The starting design is a 126-residue nanobody set against a Spo0E-like sporulation regulatory protein, where it covers a loop and parts of the flanking helices.

Target sequence: MSSLSIVNKTQEIYPSSLEKIEKKRKQLFHTAKTYGIYAPETLRCSRELDLLIVEFQEKCLSVQIDS

Starting nanobody: QVQLQESGGGLVQAGGSLRLSCAASGGTSSIELMAWFRQAPGKAREFAAGILRRRGFADYEDSVKGRFTISRDNAKNTMYLQMNSLKPEDTAVYYCAALVNPGKYYDNPEKAFDYWGKGTQVTVSS

Modelled complex:
């Protein structure tokens, strides 16, 4: 399975994960500008973004293994 | 236990530049946010710039925005502050700080930070 085929399979299976990541990244920028970078809301948002990225990376590895 | 070590302070003429470094060691994987604070003579210690550990998102106090740039090198566990267009009012002791335990609210922003360096002096002459 080629590397291009792996990318296409990931996009077909997990499009909502990419949307969730982008939405959370925009939320992080907003909370930092509104409340400050050290505010609990901003740090919570940063942790949530980290979890979404890790979850996406785990799904990408799972697709690669199944091929 | 996180340990923080600043370096790069000194004497510089107005309009000049300095680059501060903060080397972190110990439990560095637990750090959520790193920041620079500064304390001018006779004043309270104030937030100058901060950077999220994992994503590199940075924010600045208005008085330094556009002149100071915070950055990090995760491979070296080192944070930097590039200070350009320095003014006499930038004269202060600069402290590196690390926030590990999020979720606390304080009226004083410095109380949100758990670990502190010893500080490095920056003096900007006219």
């Amino acid at each position: 399975m080629s590397s291009l085929s792996i990318v296409n399979k990931t996009q077909e299976i997990y499009p909502s994960s990419l949307e969730k990541i982008e939405k959370k990244r925009k939320q992080l920028f907003h909370t930092a500008k509104t409340y400050g970078i050290y505010a609990p809301e901003t740090l919570r948002c940063s942790r949530e973004l980290d979890l979404l990225i890790v979850e996406f990376q785990e799904k990408c590895l799972s697709v690669q293994i199944d091929s | 236990q996180v340990q923080l070590q600043e370096s790069g302070g000194g004497l510089v003429q107005a309009g000049g530049s300095l680059r501060l470094s903060c080397a972190a060691s110990g439990g560095t994987s637990s750090i959520e946010l790193m920041a620079w604070f500064r304390q001018a003579p006779g004043k309270a210690r104030e937030f100058a710039a901060g950077i999220l550990r994992r994503r590199g998102f940075a924010d600045y106090e208005d008085s330094v925005k556009g002149r100071f740039t915070i950055s990090r090198d995760n491979a070296k566990n080192t944070m930097y502050l590039q200070m350009n267009s320095l003014k006499p009012e930038d004269t202060a002791v600069y402290y590196c700080a690390a926030l590990v335990n999020p979720g606390k609210y304080y009226d004083n922003p410095e109380k949100a930070f758990d670990y502190w360096g010893k500080g490095t002096q920056v003096t900007v002459s006219s």

All structures and binding effects here are computational predictions, with no experimental measurements behind them. Residues are numbered sequentially along each chain, not by an antibody scheme, and mutations are always in the binder.

The target's loop presents Ile37 and Tyr38 to a largely hydrophobic binder surface, including Leu33 in CDR1, Phe47 in the framework, Leu52 and Phe57 in CDR2, and Leu99, Pro109 and Phe113 in CDR3. Around this patch, binder Arg54 and Arg55 form salt bridges with target Asp50, and binder Asp59 pairs with target Lys33. Each round mutates the baseline, meaning the best design so far.

What does Phe57Ile do to a CDR2 ring that rests against target Phe29, Ala32 and Ile37? Computed binding goes down, and the starting design remains the baseline. The variant has no reliable pose, but the smaller, branched isoleucine probably covers this hydrophobic patch less well.

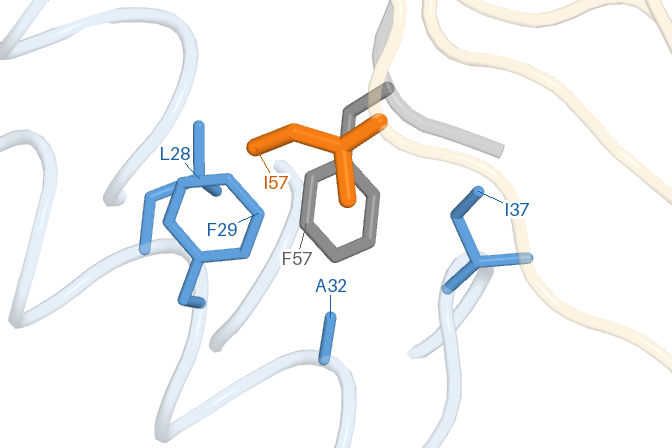
Phe57Ile is shown with the old side chain in gray, the new one in orange, and target Leu28, Phe29, Ala32 and Ile37 in blue. Here and below, any dashes link polar atoms that lie close in one sampled model; the text goes by what most predictions agree on, which may be fewer bonds.

Binder Ile51, in CDR2, only grazes target Ile37. How does Ile51Phe fare? It is predicted to bind worse and is dropped. Its placement is uncertain, and the slight original contact does little to explain the loss.

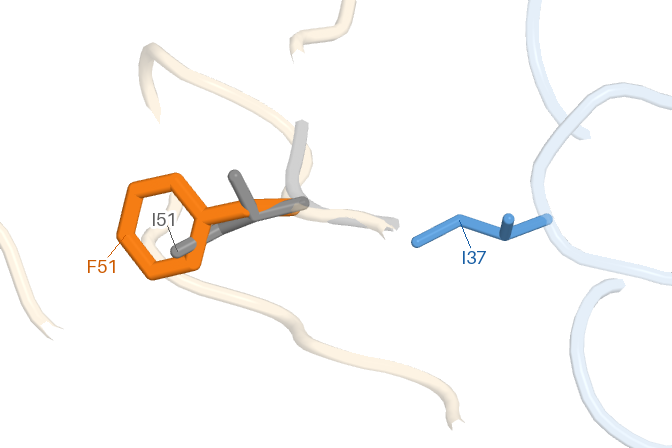
Ile51Phe appears beside target Ile37.

What follows from pairing Glu32Trp in CDR1, where glutamate lies against target Arg47, with Pro109Phe in CDR3, where proline meets target Tyr38? Predicted affinity decreases sharply, so neither is kept. No dependable pose emerges. Either large ring could crowd the interface, and losing proline could loosen CDR3.

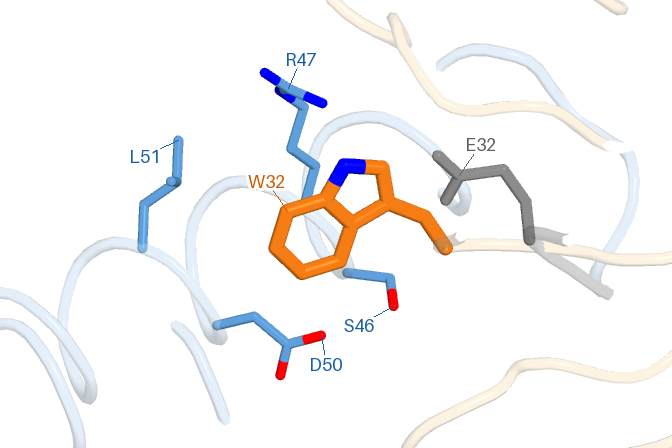
Glu32Trp is drawn with target Ser46, Arg47, Asp50 and Leu51.

In CDR2, Leu52 touches target Leu28 and Ile37, while Phe57 covers target Phe29, Ala32 and Ile37. What if they trade side chains through Leu52Phe and Phe57Leu? The swap is computed to be unfavorable and is discarded. The new contacts are unresolved, but preserving overall hydrophobicity is evidently not enough.

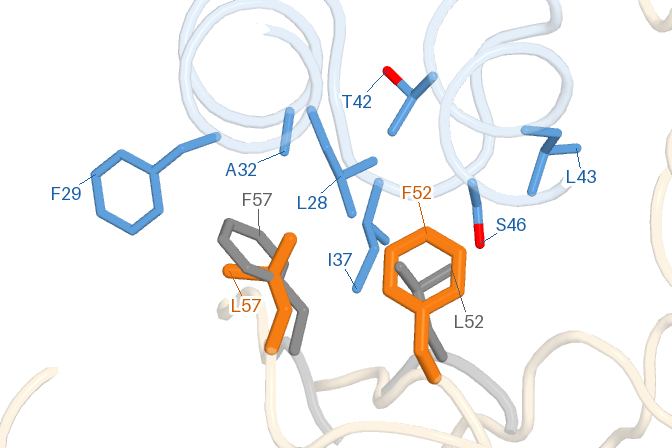
Leu52Phe and Phe57Leu are shown among target residues including Leu28, Phe29, Ala32 and Ile37.

How does Phe113Trp affect a CDR3 position that leans on target Tyr38? Computed binding goes down steeply, and phenylalanine stays. The variant cannot be placed with confidence, though a plausible reading is that the space beside the tyrosine is too tight for a double ring.

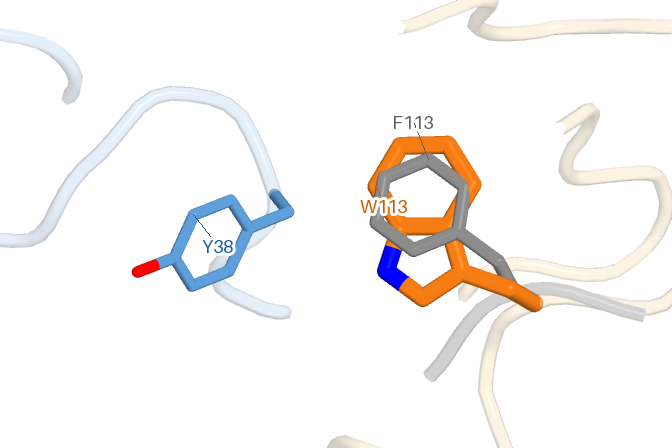
Phe113Trp is shown by target Tyr38, with the variant laid onto the earlier design's pose.

Binder Gly50, in CDR2, just brushes target Ile37. What happens with Gly50Thr? The variant is predicted to bind far worse and is set aside. Its pose is unreliable, but glycine's lack of a side chain may leave room for the target's loop that threonine would take away.

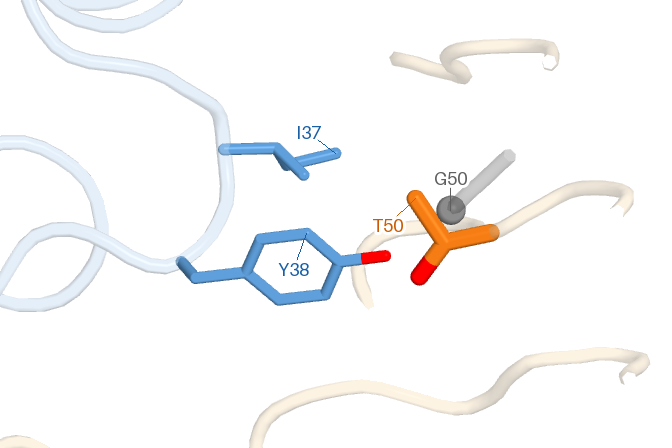
Gly50Thr appears with target Ile37 and Tyr38.

What about Gly50Asp at that same spot, together with Asp59Ala, which replaces the CDR2 residue that pairs with target Lys33 and touches target Ile37? Predicted affinity decreases greatly, leaving the baseline as it is. There is no trustworthy pose. Placing a charge by a hydrophobic loop and removing a salt bridge could each be costly.

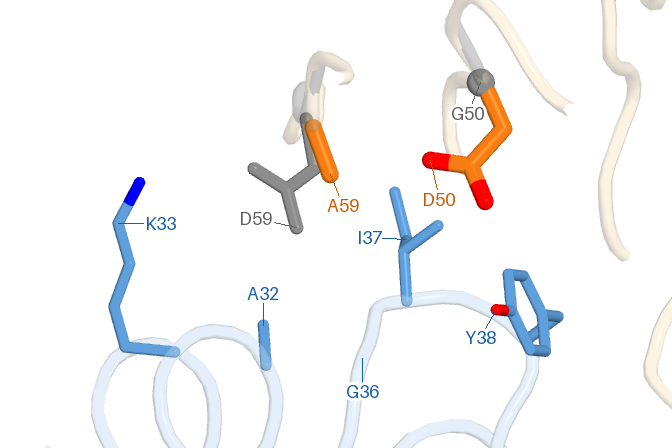
Gly50Asp and Asp59Ala are overlaid on the earlier pose, with target Ala32, Lys33, Gly36, Ile37 and Tyr38.

Binder Glu32 lies against target Arg47, and binder Leu52 against target Leu28 and Ile37. How do Glu32Arg and Leu52Met perform together? Computed binding goes down, and both are dropped. With the pose uncertain, contacts offer no explanation, and neither mutation can be blamed individually.

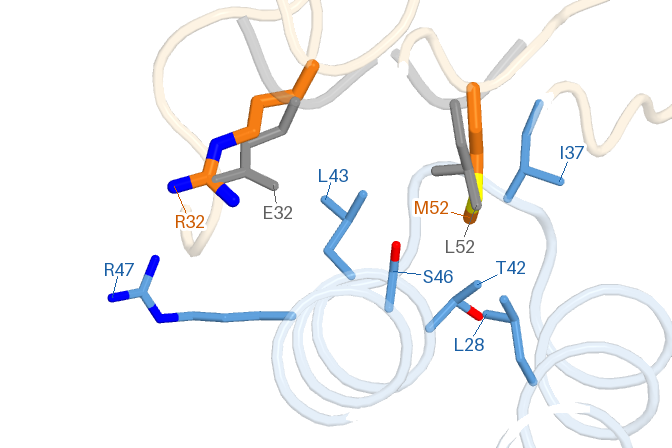
Glu32Arg and Leu52Met are drawn with target Leu28, Ile37, Thr42, Leu43, Ser46 and Arg47.

In CDR2, Arg55 lies along target Leu49 and Ile53 and forms a salt bridge with target Asp50. What does Arg55Ser do? Predicted affinity increases, and the mutation enters the baseline. Serine makes only glancing contact with target Ser46, Leu49 and Asp50, so the contacts do not explain the gain. Perhaps a second long, positive side chain beside binder Arg54 costs more in repulsion and lost flexibility than it returns.

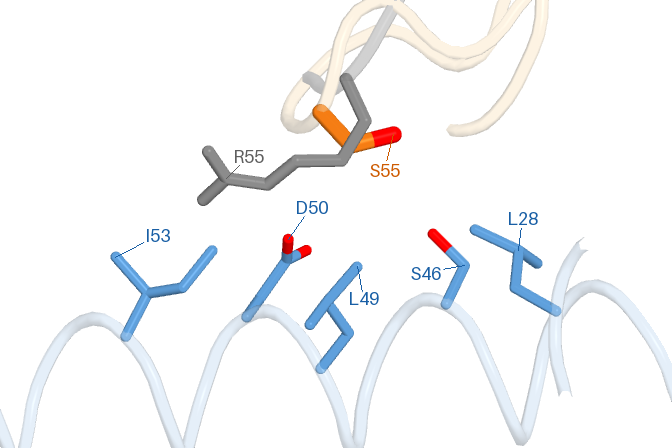
Arg55Ser is shown with target Leu28, Ser46, Leu49, Asp50 and Ile53.

Within CDR3, Leu99 touches target Tyr38 and Leu43, and Pro109 meets the same tyrosine. What comes of Leu99Phe with Pro109Tyr? The pair is computed to be strongly unfavorable and is not adopted. No pose is convincing, but the result fits the idea that added bulk crowds target Tyr38.

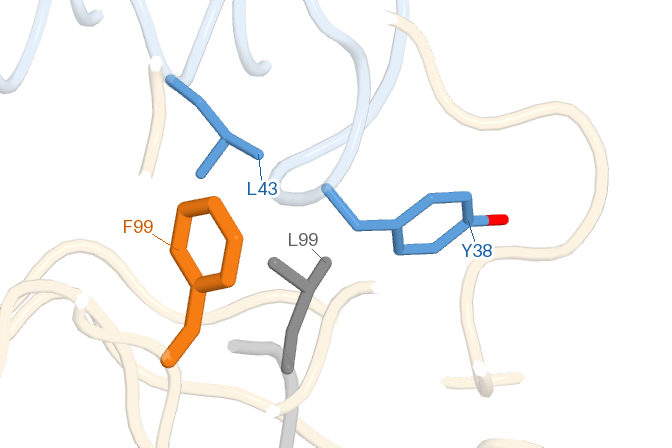
Leu99Phe appears beside target Tyr38 and Leu43.

Binder Ile51 skims target Ile37, while binder Arg54 rests on target Asp50 and forms a salt bridge with it. How do Ile51Ala and Arg54Phe, both in CDR2, turn out? The variant is predicted to bind worse, so the baseline holds. Its contacts are uncertain. It may suffer from losing the remaining salt bridge to target Asp50, or from weaker internal support for CDR2.

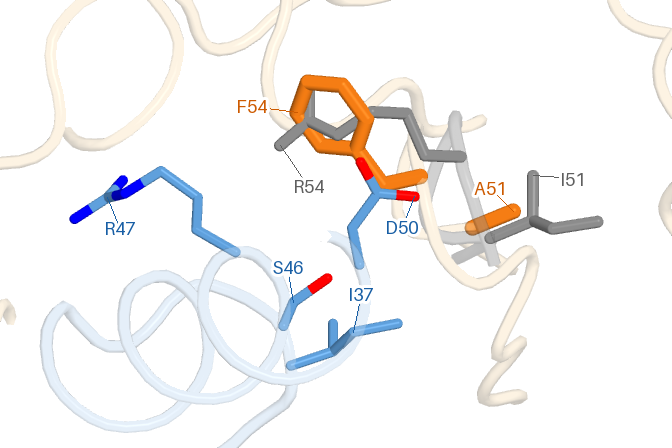
Ile51Ala and Arg54Phe are drawn with target Ile37, Ser46, Arg47 and Asp50.

What happens when Asp59His replaces the partner of target Lys33 and Ile37, and Phe113Leu replaces a ring against target Tyr38? Computed binding goes down a long way, and neither carries forward. The complex is not reliably modelled, but losing the salt bridge, the aromatic contact or both could account for the drop.

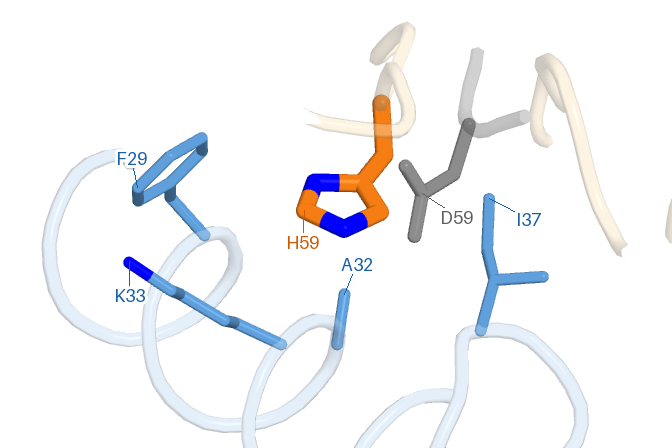
Asp59His is shown with target Phe29, Ala32, Lys33 and Ile37.

And if that aspartate by target Lys33 changes through Asp59Leu, while Pro109Leu replaces the proline against target Tyr38? Predicted affinity decreases sharply, and the pair is rejected. Again the pose is unsettled. Every variant altering binder position 59 or 109 has fared badly, which suggests both matter, although neither has been changed alone.

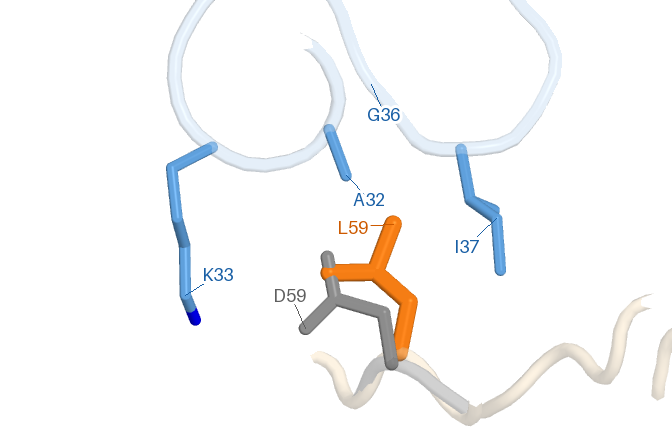
Asp59Leu is superimposed on the earlier pose beside target Ala32, Lys33, Gly36 and Ile37.

In the baseline, Leu52 contacts target Leu28, Ile37 and Ser46, and Leu99 contacts target Tyr38 and Leu43. What is the effect of Leu52Gly with Leu99Ile? The design is predicted to bind far worse and is discarded. It has no dependable placement. Glycine probably leaves a hollow in the interface, though isoleucine's different branching may also contribute.

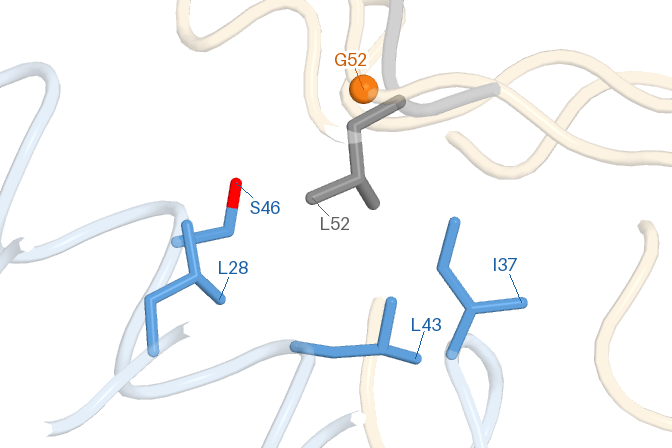
Leu52Gly appears with target Leu28, Ile37, Leu43 and Ser46.

What does Leu52Phe do alone, at that site against target Leu28, Ile37 and Ser46? Computed binding is about unchanged, so the baseline keeps leucine. The ring retains those neighbors and also reaches target Thr42 and Leu43. Elsewhere, binder Pro102 gains contact with target Arg47, while binder Leu99 loses contact with target Tyr38, so gains and losses may cancel.

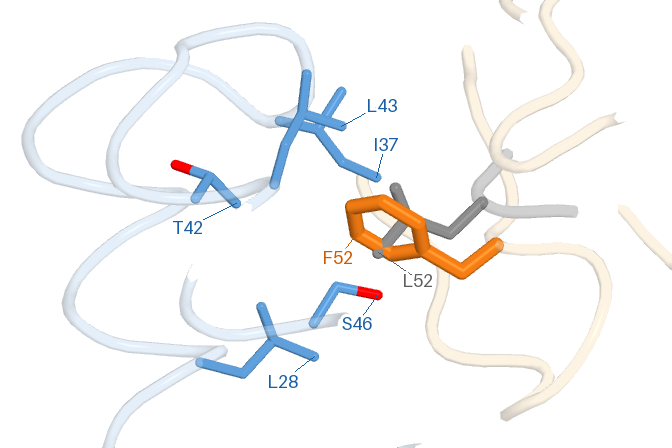
Leu52Phe is drawn among target Leu28, Ile37, Thr42, Leu43 and Ser46.

Binder Glu32 now makes only faint contact with target Arg47. What if Glu32Arg accompanies the same Leu52Phe? Predicted affinity increases greatly, and both join the baseline. Binder Phe52 has the neighbors it had in the previous round, while Arg32 hydrogen-bonds to the backbone of target Leu43 and lies against target Arg47 despite their like charges. Binder Arg54 reaches target Val54, and binder Ser55 gains a backbone hydrogen bond with target Arg25 and contact with target Leu49. Binder Lys65 moves away from the like charge of target Lys33, and binder Leu99 again loses target Tyr38.

Since Leu52Phe alone is neutral, arginine makes the difference here, perhaps through its hydrogen bond. Its benefit seems to depend on context, because computed binding goes down when it accompanies Met52 in a binder that still has Arg55.

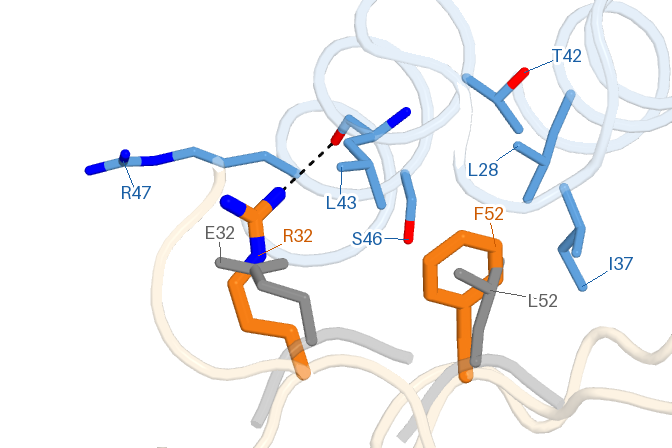
Glu32Arg and Leu52Phe are shown with target Leu28, Ile37, Thr42, Leu43, Ser46 and Arg47.

Binder Ile51 grazes target Ile37, and binder Phe52 sits among target Leu28, Ile37, Thr42, Leu43 and Ser46. How do Ile51Leu and Phe52Glu fare? They are computed to be highly unfavorable and are dropped. Leucine keeps the faint contact, but glutamate retains only target Leu28 and Ile37. Binder Arg32 leaves target Leu43 and Arg47 for a hydrogen bond with Ser46 and a salt bridge with Asp50, and binder Arg54 gains a backbone hydrogen bond with target Arg25. These polar links probably cannot repay the cost of putting a charge in the ring's hydrophobic site.

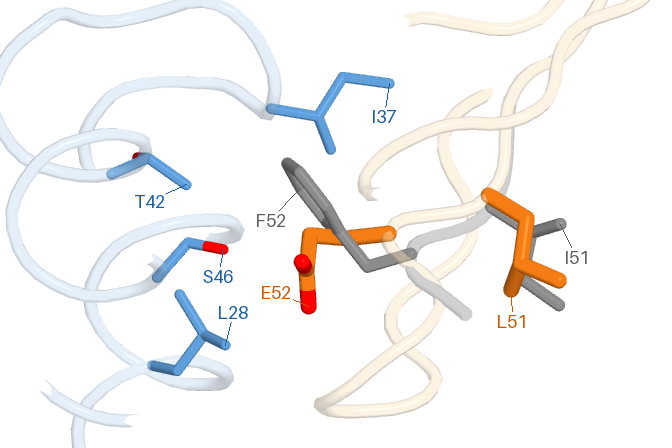
Ile51Leu and Phe52Glu appear with target Leu28, Ile37, Thr42 and Ser46, with the old binder laid onto the new pose.

Neither Asn101 nor Tyr105 in CDR3 touches the target consistently. What do Asn101Glu and Tyr105Gly do? Computed binding goes up, and both are kept. Binder Glu101 forms a salt bridge with target Arg47, and Gly105 lightly brushes target Tyr38, Ala39, Pro40 and Leu43. Binder Pro102 gains a backbone hydrogen bond to target Arg47, and the backbones of binder Tyr106 and target Tyr38 hydrogen-bond to each other. Glutamate may offset the clustered positive charge while glycine lets CDR3 settle closer, but their contributions cannot be separated.

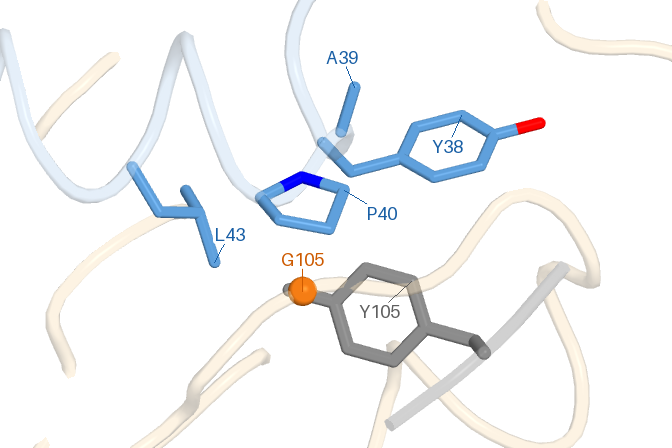
Tyr105Gly is shown with target Tyr38, Ala39, Pro40 and Leu43, with the old binder laid onto the new pose.

The best design carries Glu32Arg, Leu52Phe, Arg55Ser, Asn101Glu and Tyr105Gly. It is predicted to bind far better than the start, and its interface is modelled with confidence.

Final nanobody: QVQLQESGGGLVQAGGSLRLSCAASGGTSSIRLMAWFRQAPGKAREFAAGIFRRSGFADYEDSVKGRFTISRDNAKNTMYLQMNSLKPEDTAVYYCAALVEPGKGYDNPEKAFDYWGKGTQVTVSS

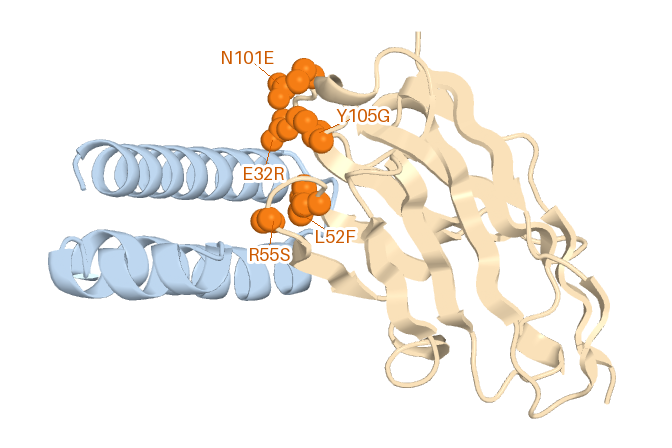
The whole final complex shows the target in pale blue and the binder in pale orange, with side chains that differ from the start as orange spheres.

Against this target, the predictions favor a closely fitted hydrophobic cradle for its Ile37 and Tyr38, built from binder Leu33, Phe37, Phe47, Pro109, Ala112 and Phe113, with Gly50 apparently leaving room. Beside it they favor leucine at binder position 99 against target Leu43, phenylalanine at 57 against target Leu28, Phe29 and Ala32, and a sizable hydrophobic residue at 52, where phenylalanine works well with Arg32.

Around the rim, they favor binder Asp59 opposite target Lys33, Arg32 reaching the backbone of target Leu43, Arg54 near target Asp50, and a small serine at 55. In CDR3, they favor Glu101 opposite target Arg47 together with glycine at 105. They argue against extra bulk at binder positions 50, 51 and 113, and against a smaller aliphatic residue at 57. On the less direct evidence of paired mutations, they also discourage glycine or a negative charge at 52, and replacing binder Asp59, Leu99 or Pro109.